A binder for this site on the YhcH/YjgK/YiaL family protein from Sunxiuqinia elliptica had to solve a mixed chemical problem. Charged side chains, exposed backbone and hydrophobic surface lay close together, so covering the greasy parts risked burying polar groups without partners.

Target sequence: MGIAQQWFHSQEFNEQLNVQPHPSINIDQFYAHVHRFPEWWQSVFEFLKSDFSSLKPGRYPLVGDQVFAMISTYETRTKSASKWEAHRQFIDLQLVLVGSEMMGLLPLNKAVKPEEYDEAKDLQFFEEQPGEYFQAAPNYFFVFFPEDVHRPGLQVEGATSVKKLVIKLAVSND

Starting antibody Fv: VH: EVQLQESGPSLVKPSQTLSLTCSVTGDSVTKHGWNWIRKFPGNKLEYMGYIHYLGLTAYNPSLESRISITRDTSKNQYYLQLNSVTTEDTATYFCARDSGPSYLAYWGQGTTLTVSS VL: QAVVTQESALTTSPGETVTLTCRSSTGAVTNLDYLNWVQEKPDHLFTGLIGGPSKRFPGVPARFSGSLIGDKAALTITGAQTEDEAIYFCALWLDSHYVFGGGTKLTVL

Here is the predicted structure of the unmutated complex.
């Protein structure tokens, strides 16, 4: 068992959390980024322990431009109205606060049919293709690195309203 | 029972900065959310923004370049600053506290500001 | 730019039931739009009445009730009283801030 796996299951790390990390998280990448930018993740975990669910939708800086929280509300969408997406400049931490949605996940090295990357939006879309799907609900947060192609906001059983937290963390400070 | 009282100048010249204070009694600014709303002549209400008890702020995008909402926990006050005012900023300004998750339950009496040369 | 629309004026009589509506240009009003109903009486006396679709704030008379009807939010006053003569605003949290309706002036004759 490697050091990242030992850290991820350690009491020291888990005592920082008030919501559970989803099993799909890439543990090696998570360990690396947490230990490269420990002050950023300390701010994130302190935020997650706070009563952030009482914040209104909007954008809230946590650490300059490098770490910020976004809270939004939306209706869940069908697969035909949704595309796979990836980011290059930011990591996503995603936590559903109200409601539920299906969350698709696909490794970048297995993703096909990429569209052109939009640098201004930090966004690359991918056309319809198979992937793994998870139901996202309030008890678990996901973390998507640039290598994680994801498909959020999908209907579980028809269109429903969702309130979601997305924390963006810069991949690097360079 | 929570009480909110706005105070500040009643007249400000164009291009100056408006600064208003909301004094809070019966509750603490370290709890809840604390809002600023204004009412224009002609009865139109405009939400300006708020400061959450975590110290985080959200602003109306139309004001974002000019507005700042801050607090002083030792004085139990929160503040509105609006830069570069024009005659279009003439309004009655209200502070308000959230109730429950984010609802405008308790309002101050308002303070009227005129922007005129 | 989102617009919240309300009736400009309504007239009722004591004892009657009256319903005020609130509509968003962005679509149907939902439980996640942070619906507010507030009452303004003379000299800028604002009081919150209802938050969410139907939750009355403490001290608000039981004759005031809120609901969602079709795509709109509704404030119903069952058995209107003369002191209910006021301007009623709704507000919805759209994107990053509240957007207020134009207000409904309720006259009770």
């Amino acid at each position: 068992m490697g050091i990242a796996q030992q850290w991820f299951h350690s009491q020291e790390f888990n005592e920082q959390l008030n919501v559970q990390p989803h099993p799909s998280i890439n543990i090696d990448q998570f360990y690396a980024h947490v230990h490269r930018f420990p002050e950023w993740w300390q701010s994130v975990f302190e935020f997650l322990k706070s009563d952030f669910s009482s914040l209104k939708p909007g954008r809230y800086p946590l650490v300059g431009d490098q770490v910020f929280a976004m809270i939004s509300t939306y209706e869940t969408r069908t697969k035909s109205a949704s595309k796979w997406e990836a980011h290059r400049q930011f990591i996503d931490l995603q936590l559903v606060l109200v409601g539920s949605e299906m969350m698709g996940l696909l490794p970048l090295n297995k993703a096909v049919k990429p569209e052109e990357y939009d640098e201004a939006k930090d966004l690359q879309f991918f056309e319809e293709q198979p992937g793994e799907y998870f139901q996202a609900a309030p008890n678990y947060f996901f973390v998507f690195f640039p290598e994680d192609v994801h498909r959020p906001g999908l209907q579980v059983e028809g269109a429903t309203s969702v309130k979601k937290l997305v924390i963006k963390l810069a991949v690097s400070n360079d | 029972e929570v009480q909110l009282q706005e105070s500040g100048p009643s007249l400000v010249k164009p291009s100056q900065t408006l600064s208003l204070t909301c004094s809070v009694t019966g509750d603490s600014v370290t709890k809840h959310g604390w809002n600023w709303i204004r009412k224009f002549p002609g009865n139109k209400l405009e939400y300006m923004g708020y400061i959450h008890y975590l110290g985080l702020t959200a602003y109306n995008p139309s004001l974002e370049s000019r507005i700042s909402i801050t607090r002083d926990t030792s004085k139990n006050q929160y503040y509105l600053q609006l830069n570069s005012v024009t005659t279009e900023d003439t309004a009655t300004y209200f502070c308000a506290r959230d109730s429950g998750p984010s609802y405008l339950a308790y309002w101050g009496q308002g303070t009227t500001l005129t922007v005129s040369s | 730019q989102a617009v919240v629309t309300q009736e400009s004026a309504l007239t009722t009589s004591p004892g009657e039931t009256v319903t005020l509506t609130c509509r968003s240009s962005t679509g149907a009003v939902t439980n996640l739009d942070y619906l507010n109903w507030v009452q303004e009486k003379p000299d800028h006396l604002f009081t919150g009445l209802i938050g969410g679709p139907s939750k009355r704030f403490p001290g608000v008379p039981a004759r005031f009730s809120g609901s969602l009807i079709g795509d709109k939010a509704a404030l119903t006053i069952t058995g209107a009283q003369t002191e209910d003569e006021a301007i009623y605003f709704c507000a919805l949290w759209l994107d990053s801030h509240y957007v207020f309706g134009g207000g409904t002036k309720l006259t009770v004759l």

Residues are numbered sequentially along each chain, and antibody residues are marked VH or VL. All structures and changes in binding came from computational prediction, with nothing measured at the bench. Each design was compared with the baseline, the best design up to that point.

## Design 1: VL Tyr34

VL Tyr34→Arg had a strongly negative predicted effect. The tyrosine, in CDR-L1, had rested against target Pro57 and hydrogen-bonded to target Lys163. With arginine, no reliable binding pose emerged. A positive charge beside a lysine may have been unfavorable.

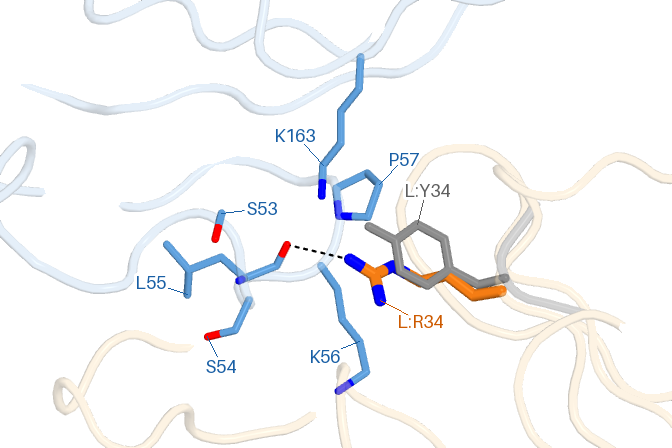
VL Tyr34→Arg near target Pro57 and Lys163, with the old side chain gray, the new one orange and target residues blue. The close-ups each come from a single predicted structure, whose polar contacts are dashed; some don't hold up in repeat predictions, and the text doesn't count them.

## Design 2: VH Asp98

With VH Asp98→Ile, predicted affinity decreased sharply. This CDR-H3 aspartate had formed a salt bridge with target Lys56, and the mutant could not be placed with confidence. Isoleucine probably left the lysine's charge uncompensated within the interface.

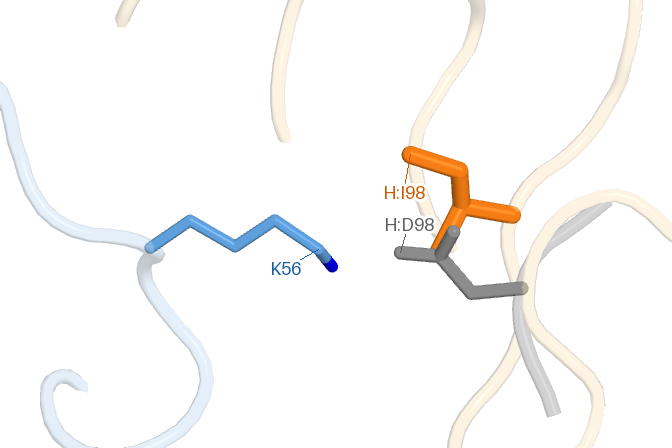
VH Asp98→Ile beside target Lys56.

## Design 3: VL Tyr34

VL Tyr34→Phe was expected to reduce affinity greatly, and the modelled complex became uncertain. Phenylalanine retains the ring that had lain against target Pro57 but lacks the hydroxyl that had bonded to target Lys163. A bulky group with no polar partner for that lysine may have been the problem.

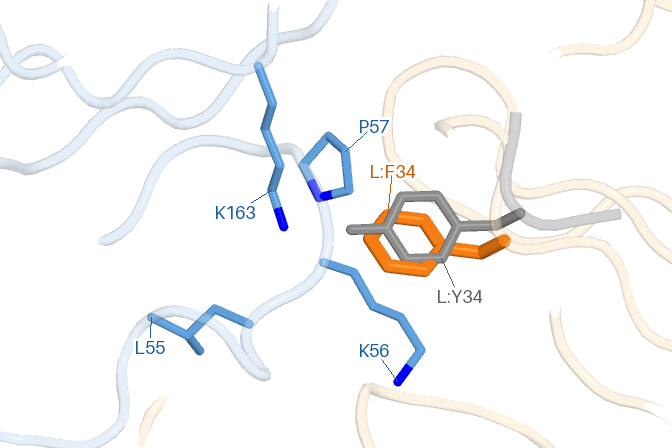
VL Tyr34→Phe near target Pro57 and Lys163.

## Design 4: VH Tyr50

The predicted effect of VH Tyr50→Phe was strongly negative. In CDR-H2, the tyrosine had packed against target Lys56 and hydrogen-bonded to its backbone and to target Tyr60. Removing only the hydroxyl left no dependable pose, suggesting that these bonds helped position the antibody.

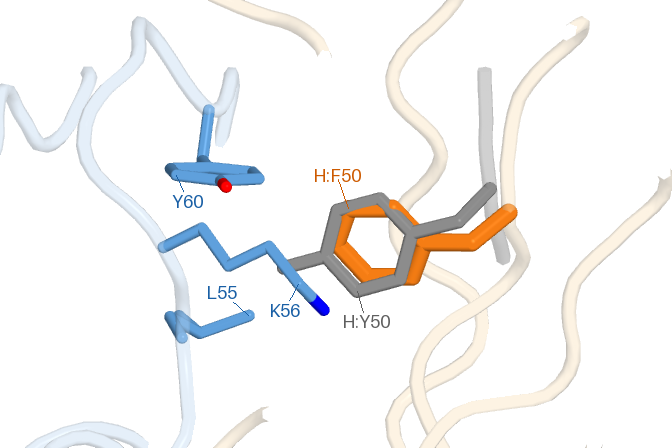
VH Tyr50→Phe near target Lys56 and Tyr60.

## Design 5: VH Ala58

VH Ala58→Leu increased predicted affinity. The CDR-H2 alanine had touched target Tyr60; leucine kept that contact and also reached target Gly58. Glycine has no side chain to shield its backbone, so the larger hydrophobic group plausibly filled available space along this strand. This design became the baseline.

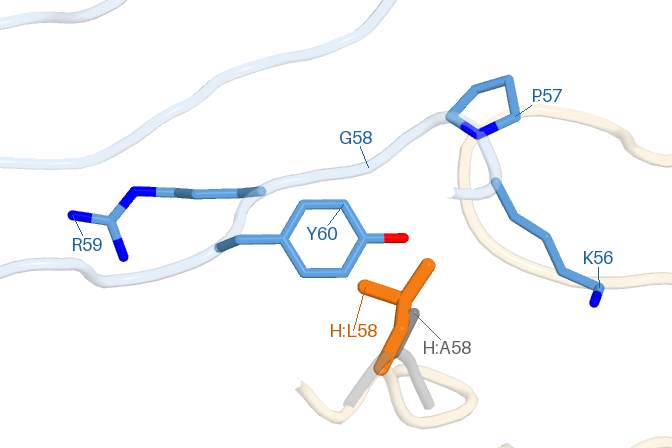
VH Ala58→Leu beside target Gly58 and Tyr60.

## Design 6: VL Asp95

VL Asp95→Asn left predicted affinity essentially unchanged. The CDR-L3 aspartate had only grazed target Pro57, and asparagine made no consistent contact. Charge seemed to matter little at this peripheral position, and the mutation was not kept.

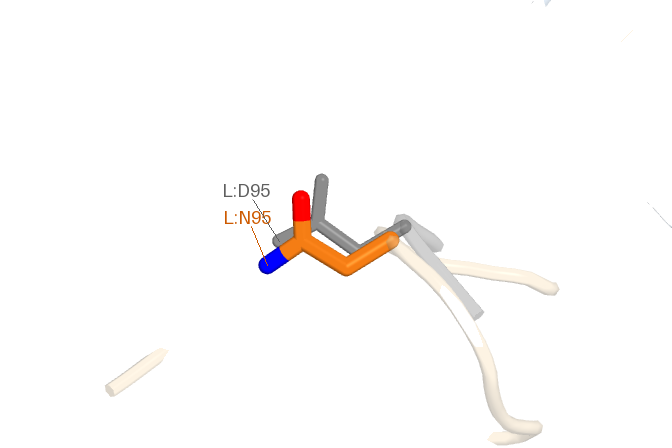
VL Asp95→Asn, with no target residue near enough to be drawn.

## Design 7: VL Tyr98

For VL Tyr98→Arg, the predicted effect was negative. The CDR-L3 tyrosine had brushed against target Lys56, whereas arginine brought a positive charge close to it. Repulsion was a likely contributor, perhaps along with loss of the ring. Tyrosine stayed.

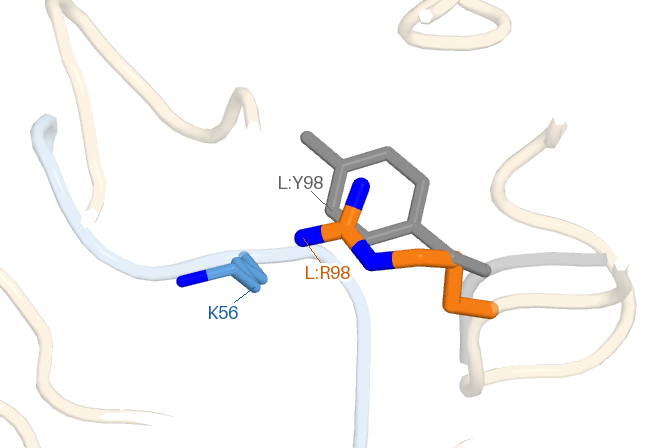
VL Tyr98→Arg beside target Lys56.

## Design 8: VH Leu56

VH Leu56→Ile was expected to reduce affinity. Leucine, in CDR-H2, had packed against target Leu55 and Tyr60, but isoleucine held only Tyr60. The two are isomers, so shape probably made the difference: isoleucine branches closer to the backbone and apparently covered this hydrophobic patch less well.

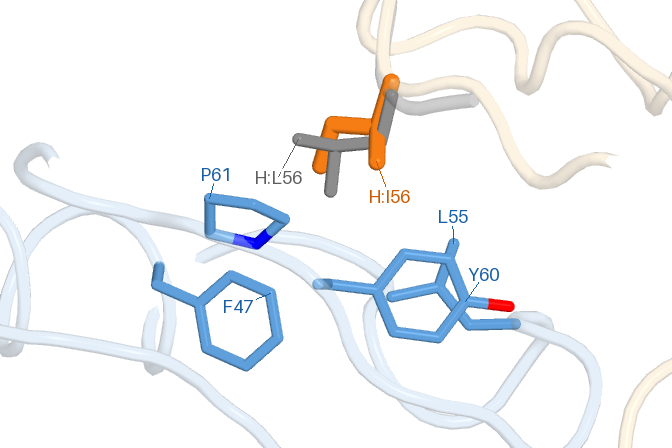
VH Leu56→Ile near target Leu55 and Tyr60.

## Design 9: VL Tyr34

VL Tyr34→Ala was about neutral for predicted affinity and was not adopted. The contacts with target Pro57 and Lys163 disappeared, while VH Tyr53 gained a hydrogen bond to target Ser54.

The tyrosine's bond to the lysine was therefore dispensable in this baseline. Alanine may have left room for water where phenylalanine and arginine imposed unsuitable bulk. However, those variants were made before VH Leu58 was present, and the contacts alone did not settle the difference.

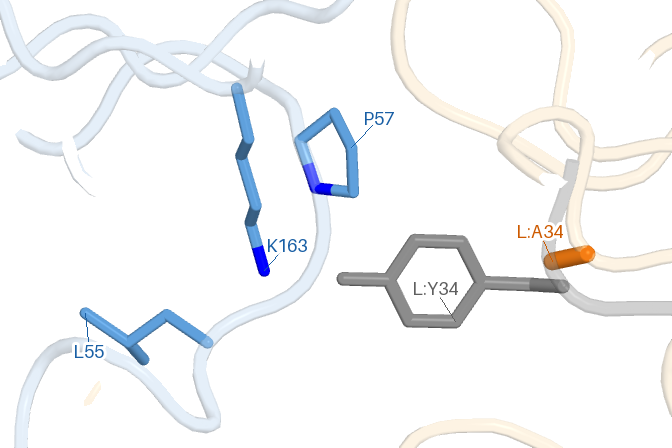
VL Tyr34→Ala near target Pro57 and Lys163.

## Design 10: VH Leu56

Predicted affinity decreased steeply with VH Leu56→Ala. Packing against target Leu55 was lost, and only a faint contact with target Tyr60 remained. A methyl group was presumably too short to cover the patch.

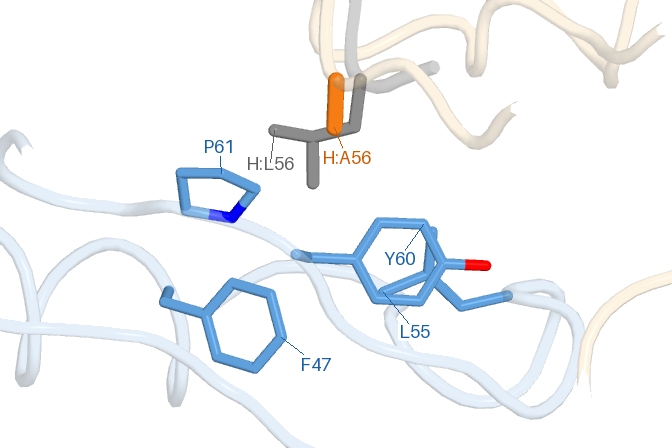
VH Leu56→Ala near target Leu55 and Tyr60.

## Design 11: VH Leu56

VH Leu56→Asp had a large negative predicted effect, and no trustworthy pose was obtained. Aspartate branches like leucine but is charged. Placing it against target Leu55 and Tyr60 would likely strip water from the carboxylate while sacrificing hydrophobic packing.

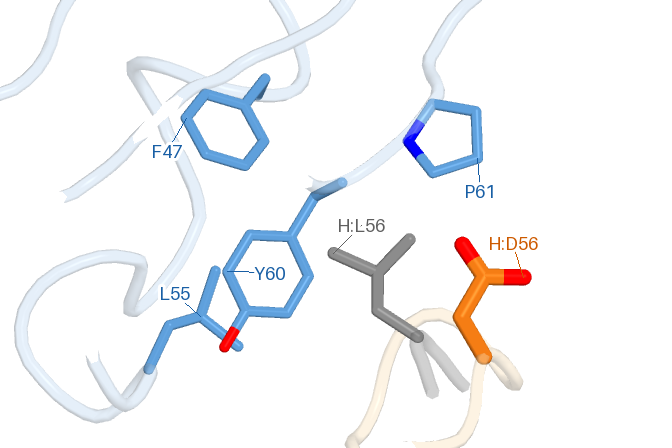
VH Leu56→Asp near target Leu55 and Tyr60.

## Design 12: VH Tyr50

VH Tyr50→Gln decreased predicted affinity. Glutamine made only slight contact with target Lys56 and did not reproduce the hydrogen bonds to its backbone or to target Tyr60. Taken with the phenylalanine result, this suggested that the position needed a polar group held at the reach of a rigid ring.

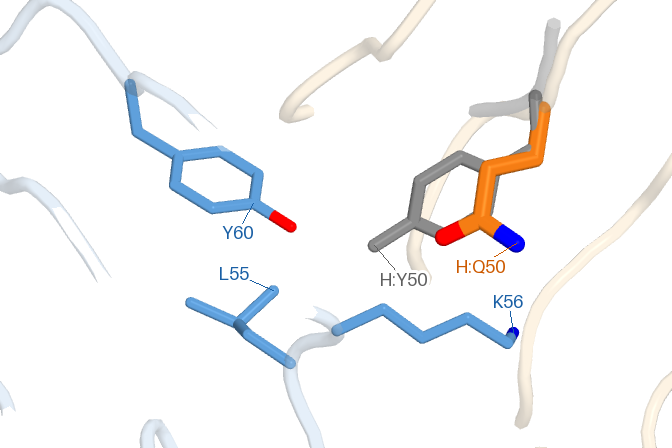
VH Tyr50→Gln near target Lys56 and Tyr60.

## Design 13: VL Tyr98

VL Tyr98→Val was expected to reduce affinity substantially. Valine lost the tyrosine's light contact with target Lys56, and VH Ser102 also stopped packing against that lysine. Since uncharged valine fared even worse than arginine, repulsion could not explain both results. The ring may have supported the arrangement of loops around the lysine.

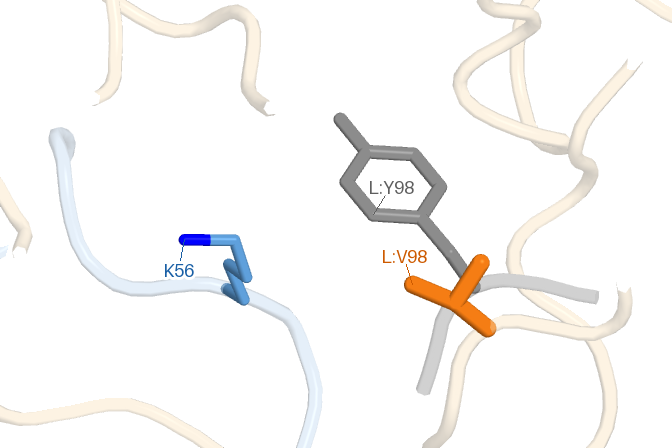
VL Tyr98→Val near target Lys56.

## Design 14: VH His52

With VH His52→Tyr, the predicted effect was strongly negative. The CDR-H2 histidine had hydrogen-bonded to target Ser54 and packed against target Leu55. Tyrosine kept the packing but bonded to the backbone of target Asp51 instead.

Its neighbors lost contacts too: VH Tyr50 its bond to the target Lys56 backbone, VH Tyr53 its bond to target Asp51, and VH Leu54 its packing on target Ser50. VL Tyr34 gained a bond to the target Leu55 backbone, but overall the larger ring seemed to have displaced CDR-H2.

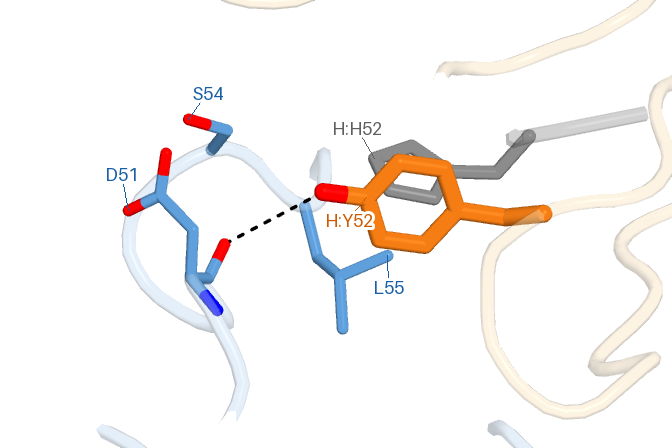
VH His52→Tyr near target Asp51, Ser54 and Leu55.

## Design 15: VH Tyr53

VH Tyr53→Lys was expected to enhance affinity. The CDR-H2 tyrosine had packed against target Asp51 and hydrogen-bonded to it. Lysine preserved the packing and formed a salt bridge, while VL Leu32 gained contact with target Val98. Pairing the carboxylate with an opposite charge probably accounted for the gain. This design, which retained VH Leu58, became the baseline.

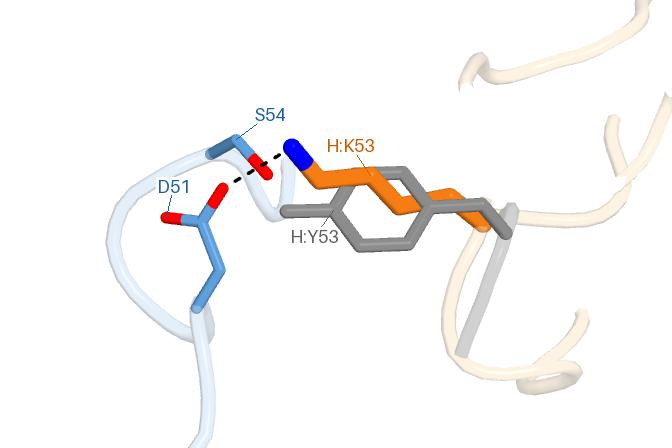
VH Tyr53→Lys near target Asp51 and Ser54.

## Design 16: VH Leu56

Predicted affinity barely moved with VH Leu56→Phe. The ring kept the contacts with target Leu55 and Tyr60 and extended to target Phe47 and Leu62, but VH Tyr50 lost its packing against target Lys56. The gain and loss may have cancelled, and leucine was retained.

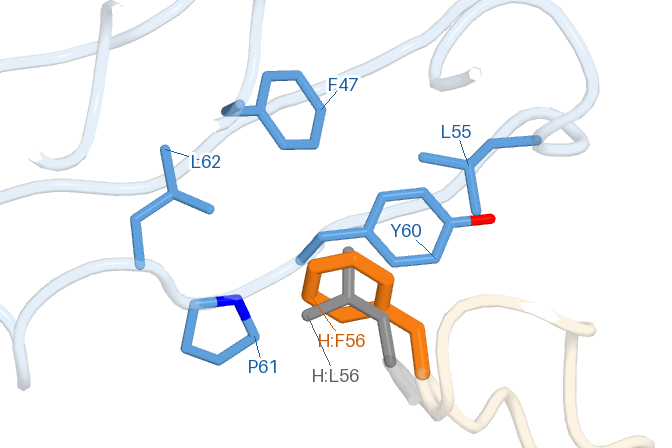
VH Leu56→Phe among target Phe47, Leu55, Tyr60 and Leu62.

## Design 17: VH Ser102

VH Ser102→Gly had no appreciable predicted effect and was not kept. The CDR-H3 serine had packed against target Lys56, whereas glycine hydrogen-bonded to it through the backbone. One interaction apparently substituted for the other.

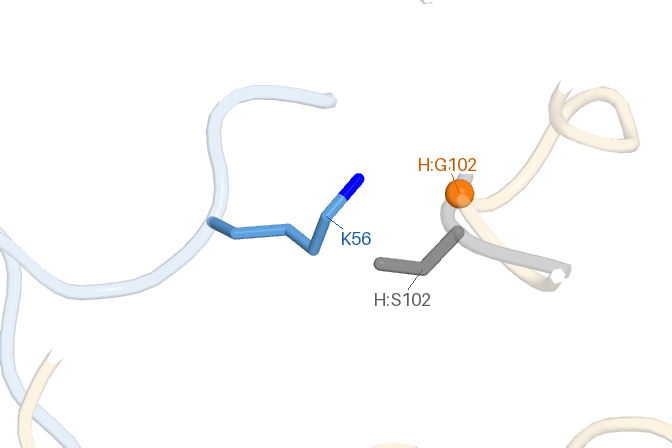
VH Ser102→Gly beside target Lys56.

## What the target wanted from a binder

The best design carried VH Tyr53→Lys/Ala58→Leu. Its interface was modelled with confidence, and its predicted affinity was far above that of the starting antibody.

Final antibody Fv: VH: EVQLQESGPSLVKPSQTLSLTCSVTGDSVTKHGWNWIRKFPGNKLEYMGYIHKLGLTLYNPSLESRISITRDTSKNQYYLQLNSVTTEDTATYFCARDSGPSYLAYWGQGTTLTVSS VL: QAVVTQESALTTSPGETVTLTCRSSTGAVTNLDYLNWVQEKPDHLFTGLIGGPSKRFPGVPARFSGSLIGDKAALTITGAQTEDEAIYFCALWLDSHYVFGGGTKLTVL

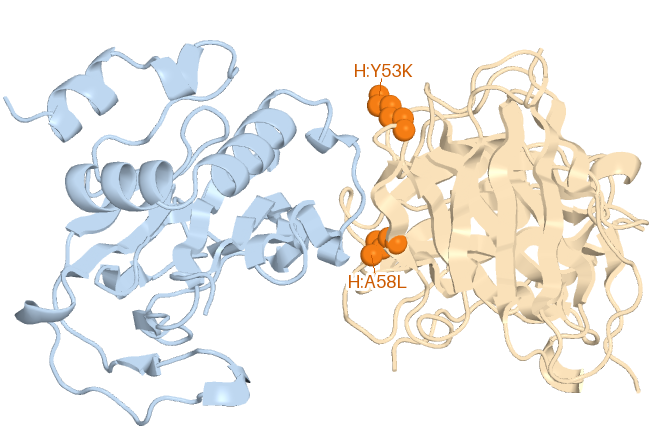
The final complex, with the target pale blue, the antibody pale orange and side chains that differ from the start as orange spheres.

The predictions favored an interface organized around target Lys56, with a carboxylate at VH 98 to pair with its charge, tyrosine at VH 50 to bond to its backbone, and tyrosine at VL 98 alongside. VL Trp93 also packed against target Lys56 and Pro57, but was never varied.

Along CDR-H2, they favored the compact, polar VH His52 at target Ser54 and lysine at VH 53 opposite target Asp51. The surface formed by target Leu55, Gly58 and Tyr60 suited hydrophobic side chains with enough reach: leucine or phenylalanine at VH 56, and leucine at VH 58.

The models disfavored small, β-branched or acidic residues at VH 56, a larger ring at VH 52, and replacing the lysine's polar partners at VH 50 and VH 98 with nonpolar groups. They also disfavored arginine near target Lys56 or Lys163. VL 34 accepted tyrosine or alanine, though phenylalanine fared poorly in the starting antibody, while VL 95 and VH 102 tolerated the modest changes tried.